User: The target is a ribbon-helix-helix domain-containing protein from Vibrio.

Target sequence: MVGKFIFEKSSSTYIKKSRSVRVLGHTTSISLENKYWEILDEISRKENMSRGMIISKIYQEAIDNDVKINNFSSILRTVCVIYLESNQKKSV

Starting nanobody, numbered sequentially like the target: EVQLVESGGGLVQPGGSLRLSCAASGRIFATLYKGWYRQAPGKGRELVAGIILFLDRPGYADSVKGRFTISRDNAKNTLYLQMNSLRPEDTAVYYCAFLSIVDGGGPGIVKDYWGQGTLVTVSS

Backbone model:
Amino acid sequence: MVGKFIFEKSSSTYIKKSRSVRVLGHTTSISLENKYWEILDEISRKENMSRGMIISKIYQEAIDNDVKINNFSSILRTVCVIYLESNQKKSV
Amino acid sequence: EVQLVESGGGLVQPGGSLRLSCAASGRIFATLYKGWYRQAPGKGRELVAGIILFLDRPGYADSVKGRFTISRDNAKNTLYLQMNSLRPEDTAVYYCAFLSIVDGGGPGIVKDYWGQGTLVTVSS
């Protein structure tokens, strides 16, 4: 029962949500847990960069280095964590 | 196998300067983040300066802002830390870290690489 309460209260935080994003001139679908979409929106607001721009810069880096990306969502999660750790002291 | 090789540490007087270098040996890879960390004796590791791929500017800890400058040479996949106006409290082991997308670790794997550390001692 305890696990049910915890997951029900926070289920939207952990549920993947797919969104269409324009990446390098193409529309693509990206699936991330809601918490990560919230972090990307925070980055977007604080850095004055669209989500598409953030994602496109990461994707372009992989292309420029001939790195195959098979799980872009995992990379985006990592970027979110790095941003929060690097930016803990900034205020909105 | 990718290894980070740090150089440029040493003993310096207060007010002096040092330049640290961190070069990746091995295959070039896509990098999401490059940074310098330090750990003073008896203390935790702290961020000194970092570059996040999609930001146009580097970030600095308040304690080093204005004195330290992080830079990179993308063609050589090398990271630098110029340390000016050094103080005794800057004494620490300095580590570089890269977070990279790697091909050999499975689909979309991000892997962190750390150097062995280079000692910087600022003392009279």

Reply: All structures and binding effects here are computed estimates that experiments would have to confirm.

User: Does predicted binding get worse or better with the nanobody substitution L55→Q?

Reply: Worse, the prediction suggests. In the starting design, L55 in CDR2 rests against the target's helical residue E47. The glutamine variant has no reliable modelled placement, so its contacts are unknown. Leucine may suit the hydrocarbon stem of E47 better than a polar amide does. The starting design remains the incumbent, the best so far.

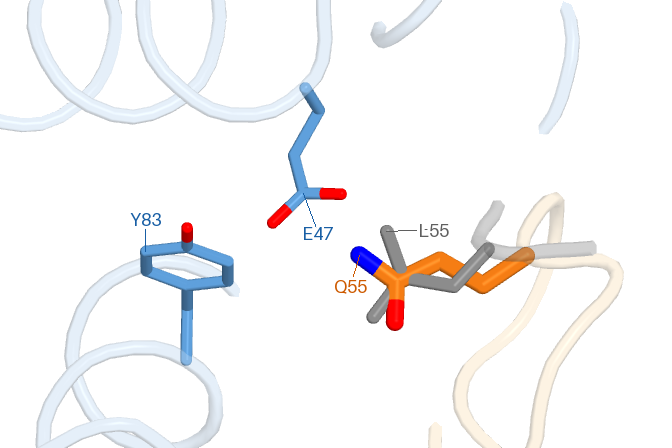
L55→Q overlaid on the earlier design's pose near target E47 and Y83, with the old side chain gray, the new one orange and target residues blue. Dashes in these pictures mark polar contacts in a single prediction; the text goes by what most predictions agree on, which may be fewer bonds.

User: Is the variant with L55→Y and L99→M expected to bind less well than the incumbent?

Reply: Yes, far less well by prediction. It replaces both the leucine against target E47 and a CDR3 leucine against target I82, and no dependable pose emerges. A bulky ring or a more flexible methionine could spoil a snug fit, but their effects cannot be separated. Both leucines stay.

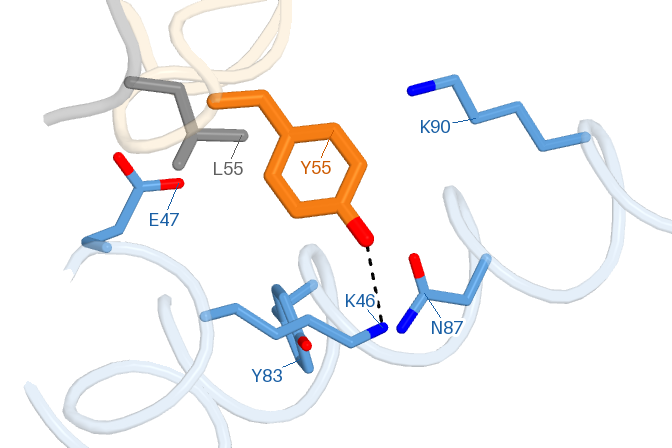
L55→Y with target K46, E47, Y83, N87 and K90.

User: Does the G108→S variant outperform the incumbent in modelled binding?

Reply: Yes, it is predicted to outperform it. G108 in CDR3 only grazes target N70, N71, S74 and I75. Serine hydrogen-bonds to the backbone of the target's loop at K68 and N70, nestles against I69 and I75, and bonds to S74 through its own backbone. Binder G106 and R57 also gain hydrogen bonds, to target N70 and N87 respectively. A small hydroxyl seems well suited to the loop's exposed backbone. This variant becomes the incumbent.

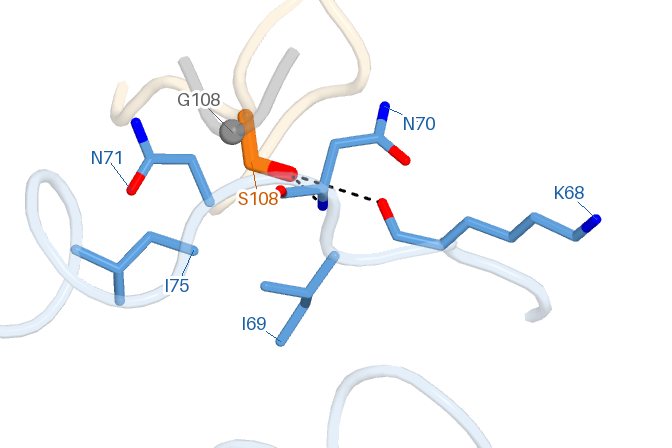
G108→S with target K68, I69, N70, N71 and I75.

User: Would the Y33→V variant be expected to bind less well than the incumbent?

Reply: Yes, it is predicted to bind less well. Y33 in CDR1 lies against I82 on a target helix, and the valine variant cannot be placed with confidence. Valine is hydrophobic too, but is probably too short to cover the surface that the ring reaches. Tyrosine stays.

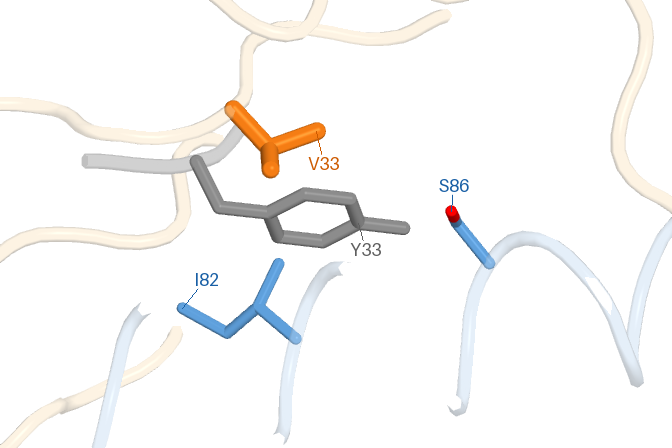
Y33→V with target I82 and S86.

User: So if I introduce F29→L and L32→Y, does computed binding go down?

Reply: Yes, it drops in the prediction. In CDR1, L29 keeps the phenylalanine's contact with target V67. Y32 keeps the leucine's contacts with target I58, I75 and V79, adds E61, and hydrogen-bonds to the backbone of I58 and A62.

However, the nanobody moves. Despite gains such as a salt bridge from its R27 to target D66, its I52, L53 and F54 lose target I82, E61 and I43 respectively. The larger ring may be displacing CDR2, though this pair cannot isolate the cause. Neither substitution is kept.

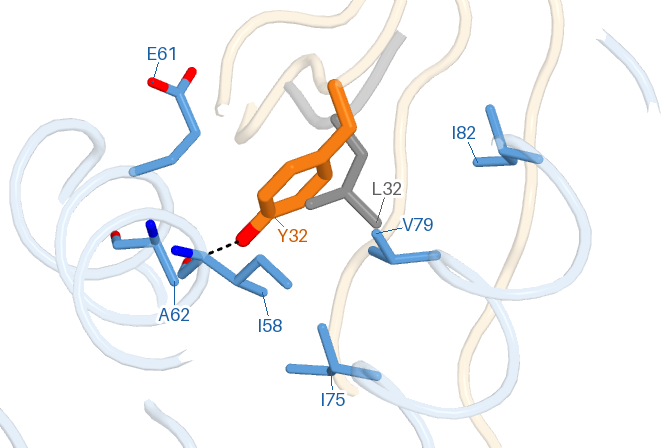
L32→Y with target I58, E61, A62, I75, V79 and I82.

User: Is modelled binding worse or better with L32→N and F54→L together?

Reply: Much worse, according to the prediction. Binder L32 contacts target I58, I75 and V79, while F54 in CDR2 sits among target I43, M49, I54, K57 and V79. The variant yields no trustworthy pose. An amide in an oily site and a smaller filler for the pocket are both plausible causes. The incumbent stands.

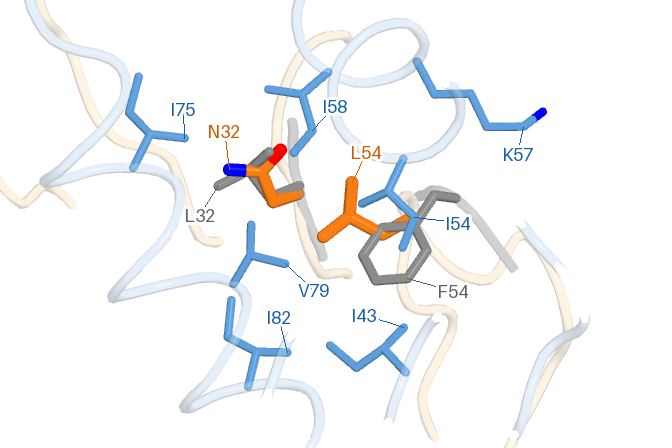
F54→L and L32→N overlaid on the earlier design's pose, with target I43, I54, K57, I58, I75, V79 and I82.

User: Is the variant with R57→Y and S108→N expected to bind less well than the incumbent?

Reply: Yes, it is predicted to bind far less well. R57 in CDR2 forms a salt bridge with target E47 and a hydrogen bond with N87, although it also lies near the positive K90. Binder S108 holds the target's loop backbone. Tyrosine removes the charge and asparagine may crowd the loop, but with no reliable pose, the blame cannot be divided. Both are dropped.

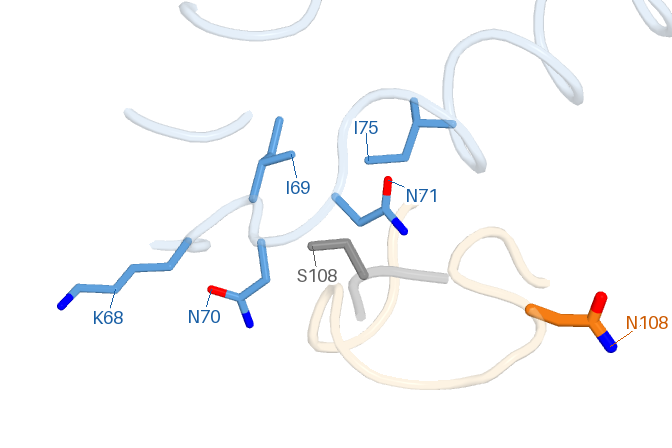
S108→N overlaid on the earlier design's pose, with target K68, I69, N70, N71 and I75.

User: Does F54→Y outperform the incumbent?

Reply: No, it is predicted to underperform by a wide margin. The only addition is a hydroxyl, yet the variant has no convincing placement. Phenylalanine occupies a largely nonpolar pocket lined by target I43, M49, I54 and V79, which may offer that hydroxyl neither room nor a partner to make up for lost water. F54 stays.

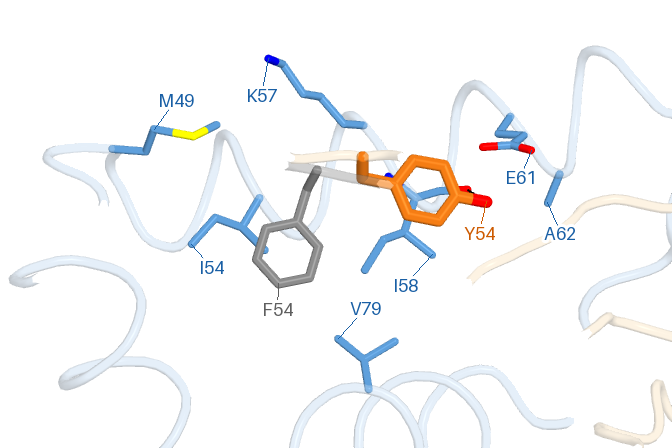
F54→Y with target M49, I54, K57, I58, E61, A62 and V79.

User: Would D103→N be expected to weaken binding?

Reply: No, better binding is predicted. D103 in CDR3 merely brushes target N70, whereas asparagine hydrogen-bonds to the backbone of target K68. An amide can donate a hydrogen bond to a backbone carbonyl, which a charged aspartate cannot, and that probably explains the gain. Although binder S108 loses touch with target I75, this is the new incumbent.

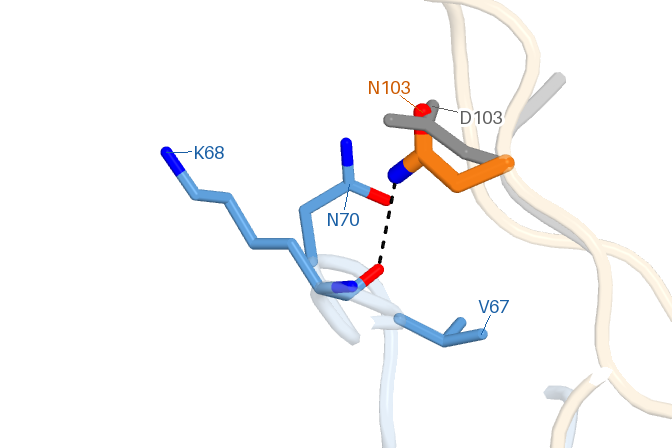
D103→N with target V67, K68 and N70.

User: If I introduce L32→W, does predicted binding go down?

Reply: Yes, the computed binding drops. In the incumbent, L32 touches target I58 and V79. Tryptophan also reaches E61, A62, I75 and I82, but the nanobody is repositioned. Its Y33 and I52 gain target S86, while its F29 leaves V67 and its A30 leaves E61 and A62. The extra bulk seems to come at the expense of neighbouring CDR1 contacts, and leucine stays.

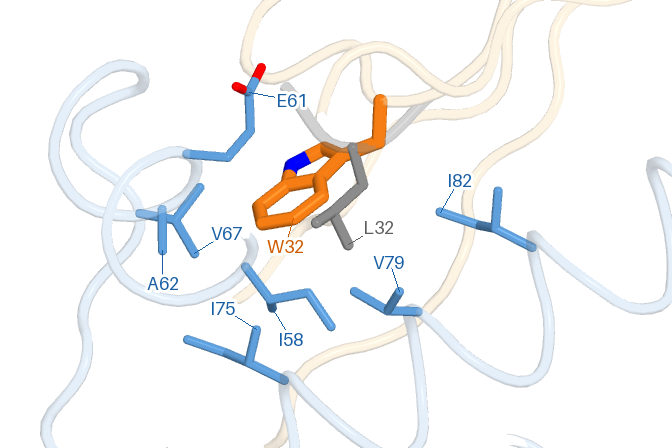
L32→W with target I58, E61, A62, V67, I75, V79 and I82.

User: Does computed binding get worse or better with F29→N and P107→E?

Reply: Better, the prediction suggests. Binder position 29 trades a contact with target V67 for one with the polar N65. In CDR3, E107 only skims target N70 and N71, as proline does. Nearby, binder S108 gains a hydrogen bond to the target's K68 backbone, while binder A30 loses target A62. These modest changes do not clearly explain the gain, and neither substitution can be credited alone. Both enter the incumbent.

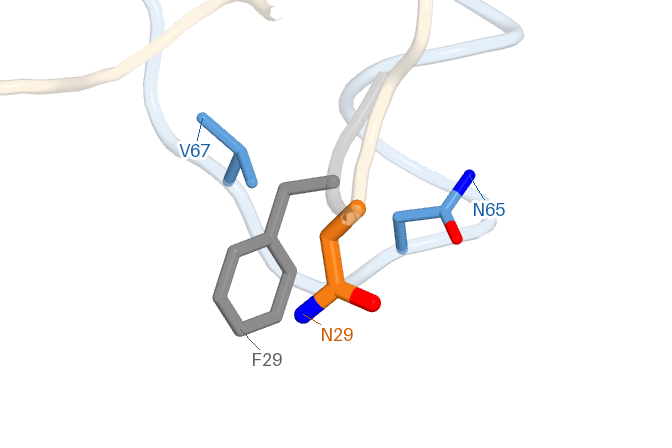
F29→N with target N65 and V67.

User: Is the R57→S variant expected to bind less well than the incumbent?

Reply: Yes, less well by prediction. Arginine pairs with target E47 and lies along K90, whereas the short, neutral serine hardly reaches either. Binder L32 also loses target V79. The missing salt bridge is the likely cost, and new contacts from binder L47 and I101 to target E85 and V67 apparently do not repay it. R57 stays.

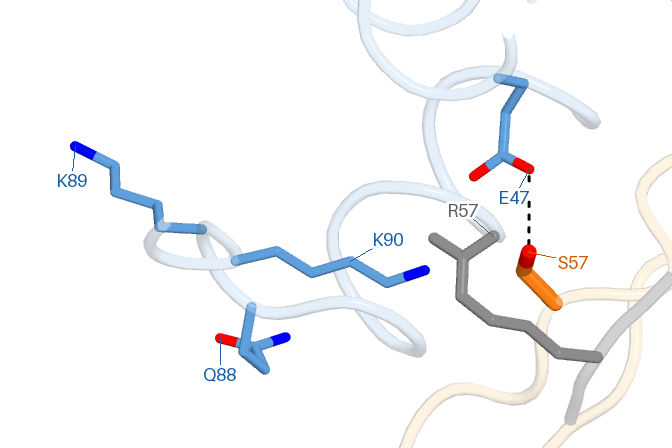
R57→S with target E47, Q88, K89 and K90.

User: Does L53→T outperform the incumbent?

Reply: No, it is predicted to underperform. L53 in CDR2 leans on I58 and E61 along a target helix, while threonine makes no lasting contact. Binder I101 picks up target V67, but the shorter, more polar side chain probably leaves that helix less well covered. Leucine is retained.

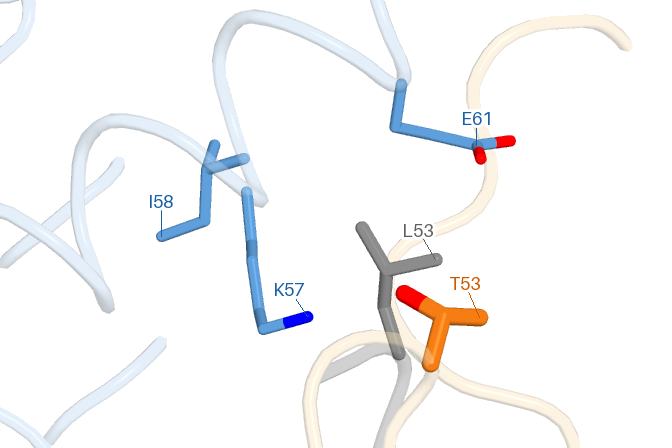
L53→T with target K57, I58 and E61.

User: Would the variant with S108→G and D112→S be expected to bind less well than the incumbent?

Reply: No, comparable binding is predicted. Glycine gives up the serine's hydrogen bonds to target K68 and N70 and its contact with I69. In exchange, binder G108 and G106 bond backbone to backbone with target N71 and N70, and binder E107 settles against N71. Position 112 in CDR3 has no persistent contact either way. In this setting CDR3 seems able to hold the same loop without the hydroxyl. The incumbent keeps S108 and D112.

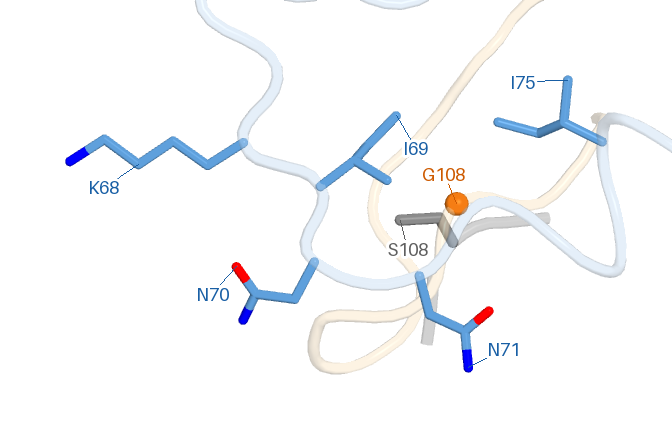
S108→G with target K68, I69, N70, N71 and I75.

User: So if I introduce S100→M, does modelled binding go down?

Reply: No, it holds steady in the prediction. Neither side chain at this CDR3 position engages the target consistently, so methionine's added hydrophobic surface appears to go unused. Binder N29 swaps target N65 for V67, and binder A30 regains A62, with no evident benefit. S100 stays.

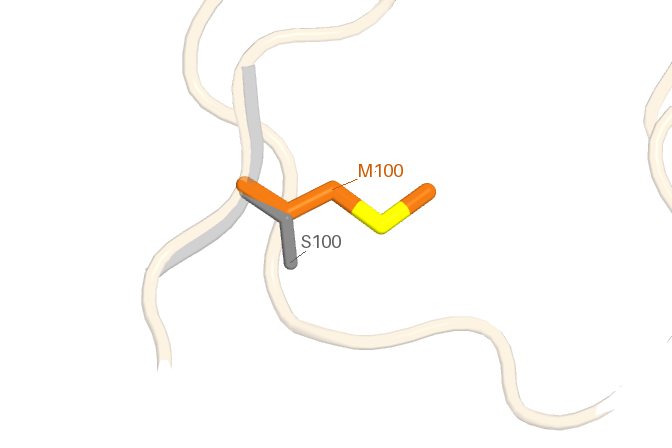
S100→M, with no target residue close enough to be drawn.

User: Is computed binding worse or better with T31→V?

Reply: Most likely neither, going by the prediction. T31 in CDR1 hydrogen-bonds to target E61 through its backbone, whereas the similarly shaped valine makes only glancing contact. Binder R27 gains a hydrogen bond to target N65, which may offset the loss. The incumbent is unchanged.

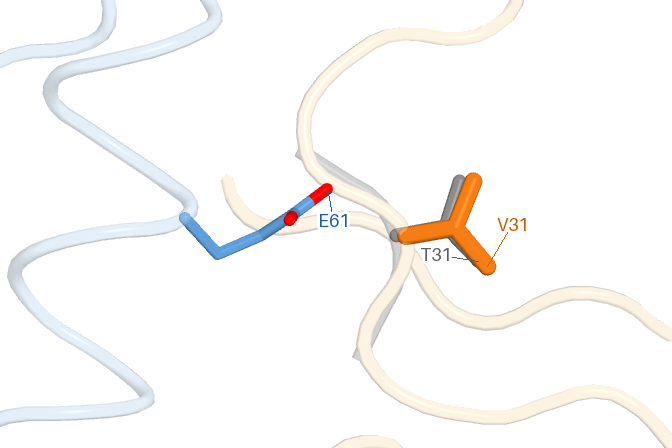
T31→V with target E61.

User: Is the R27→S variant predicted to bind less well than the incumbent?

Reply: No, it is expected to bind about as well. R27 in CDR1 scarcely meets target N65, so little seems to be lost when serine falls out of reach. Binder L32 and I101 add contacts with target I75 and V67, without a net gain. Arginine stays.

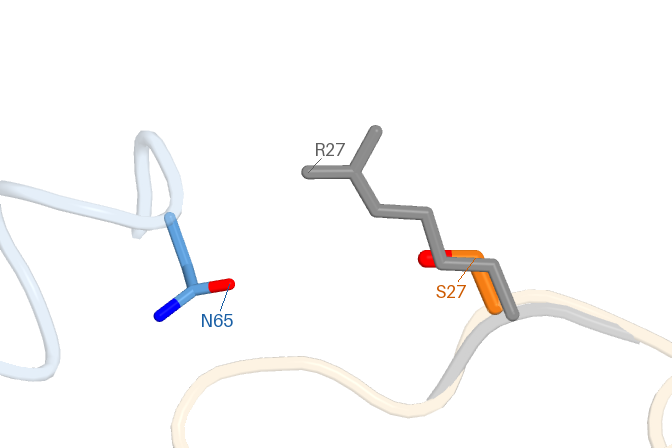
R27→S with target N65.

User: Does L32→Y on its own outperform the incumbent?

Reply: No, it is predicted to fall far short. Tyrosine keeps the leucine's contacts with target I58 and V79, adds E61 and I82, and again hydrogen-bonds to the backbone of I58 and A62. But the nanobody sits differently. Its Y33 and I52 gain target S86 and its A30 bonds to N65, while its T31 and L53 lose E61 and its I52 loses I82. As with tryptophan, a large ring seems to gain local contacts by unsettling the surrounding fit. L32 stays.

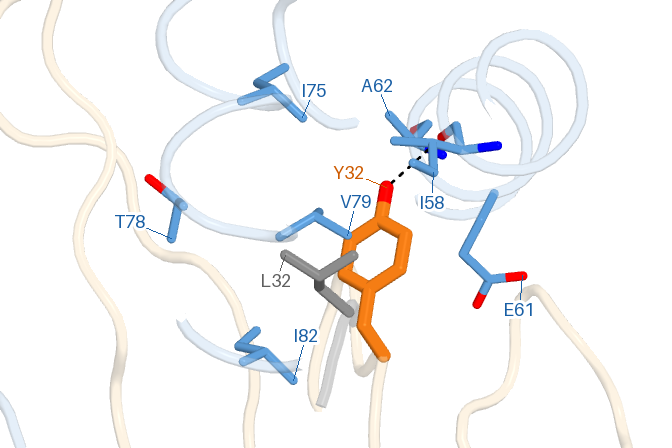
L32→Y with target I58, E61, A62, I75, T78, V79 and I82.

User: Which design comes out best overall?

Reply: The one carrying F29→N, D103→N, P107→E and G108→S. It is predicted to bind far better than the starting nanobody, with moderate confidence in the modelled interface.

Its sequence is: EVQLVESGGGLVQPGGSLRLSCAASGRINATLYKGWYRQAPGKGRELVAGIILFLDRPGYADSVKGRFTISRDNAKNTLYLQMNSLRPEDTAVYYCAFLSIVNGGGESIVKDYWGQGTLVTVSS

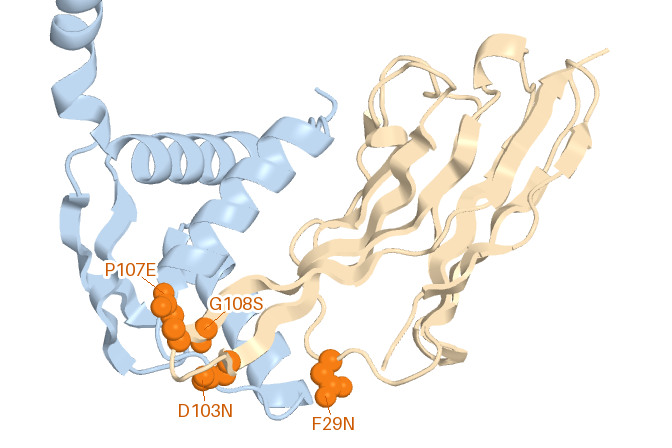
The whole final complex, with the target pale blue, the binder pale orange and side chains that differ from the start as orange spheres.

User: What does this target want from a binder?

Reply: The predictions favor a closely fitted hydrophobic core against the target's helices. That means binder phenylalanine at 54 against target I54, K57, I58 and V79, leucine at 32 against I58 and V79, leucine at 53 against I58 and E61, and tyrosine at 33 against I82. Binder I52, L99, I101 and V110 extend this surface, though none is varied alone.

At one edge, they favor leucine at binder 55 and a long, positive arginine at 57 beside target E47. At the other, they favor small, neutral hydrogen-bond donors facing the backbone of the target's K68 to N70 loop: asparagine at binder 103 and serine at 108, although glycine does as well there in one paired variant. Binder N29 and E107 are supported only as a pair, while positions 27, 31 and 100 tolerate the substitutions tried.

The predictions argue against large rings at binder 32, a hydroxyl on the ring at 54, shorter side chains at 33 and 53, glutamine at 55 and giving up the salt bridge at 57. Extra contacts at one position are a poor guide when they pull the rest of the nanobody out of place.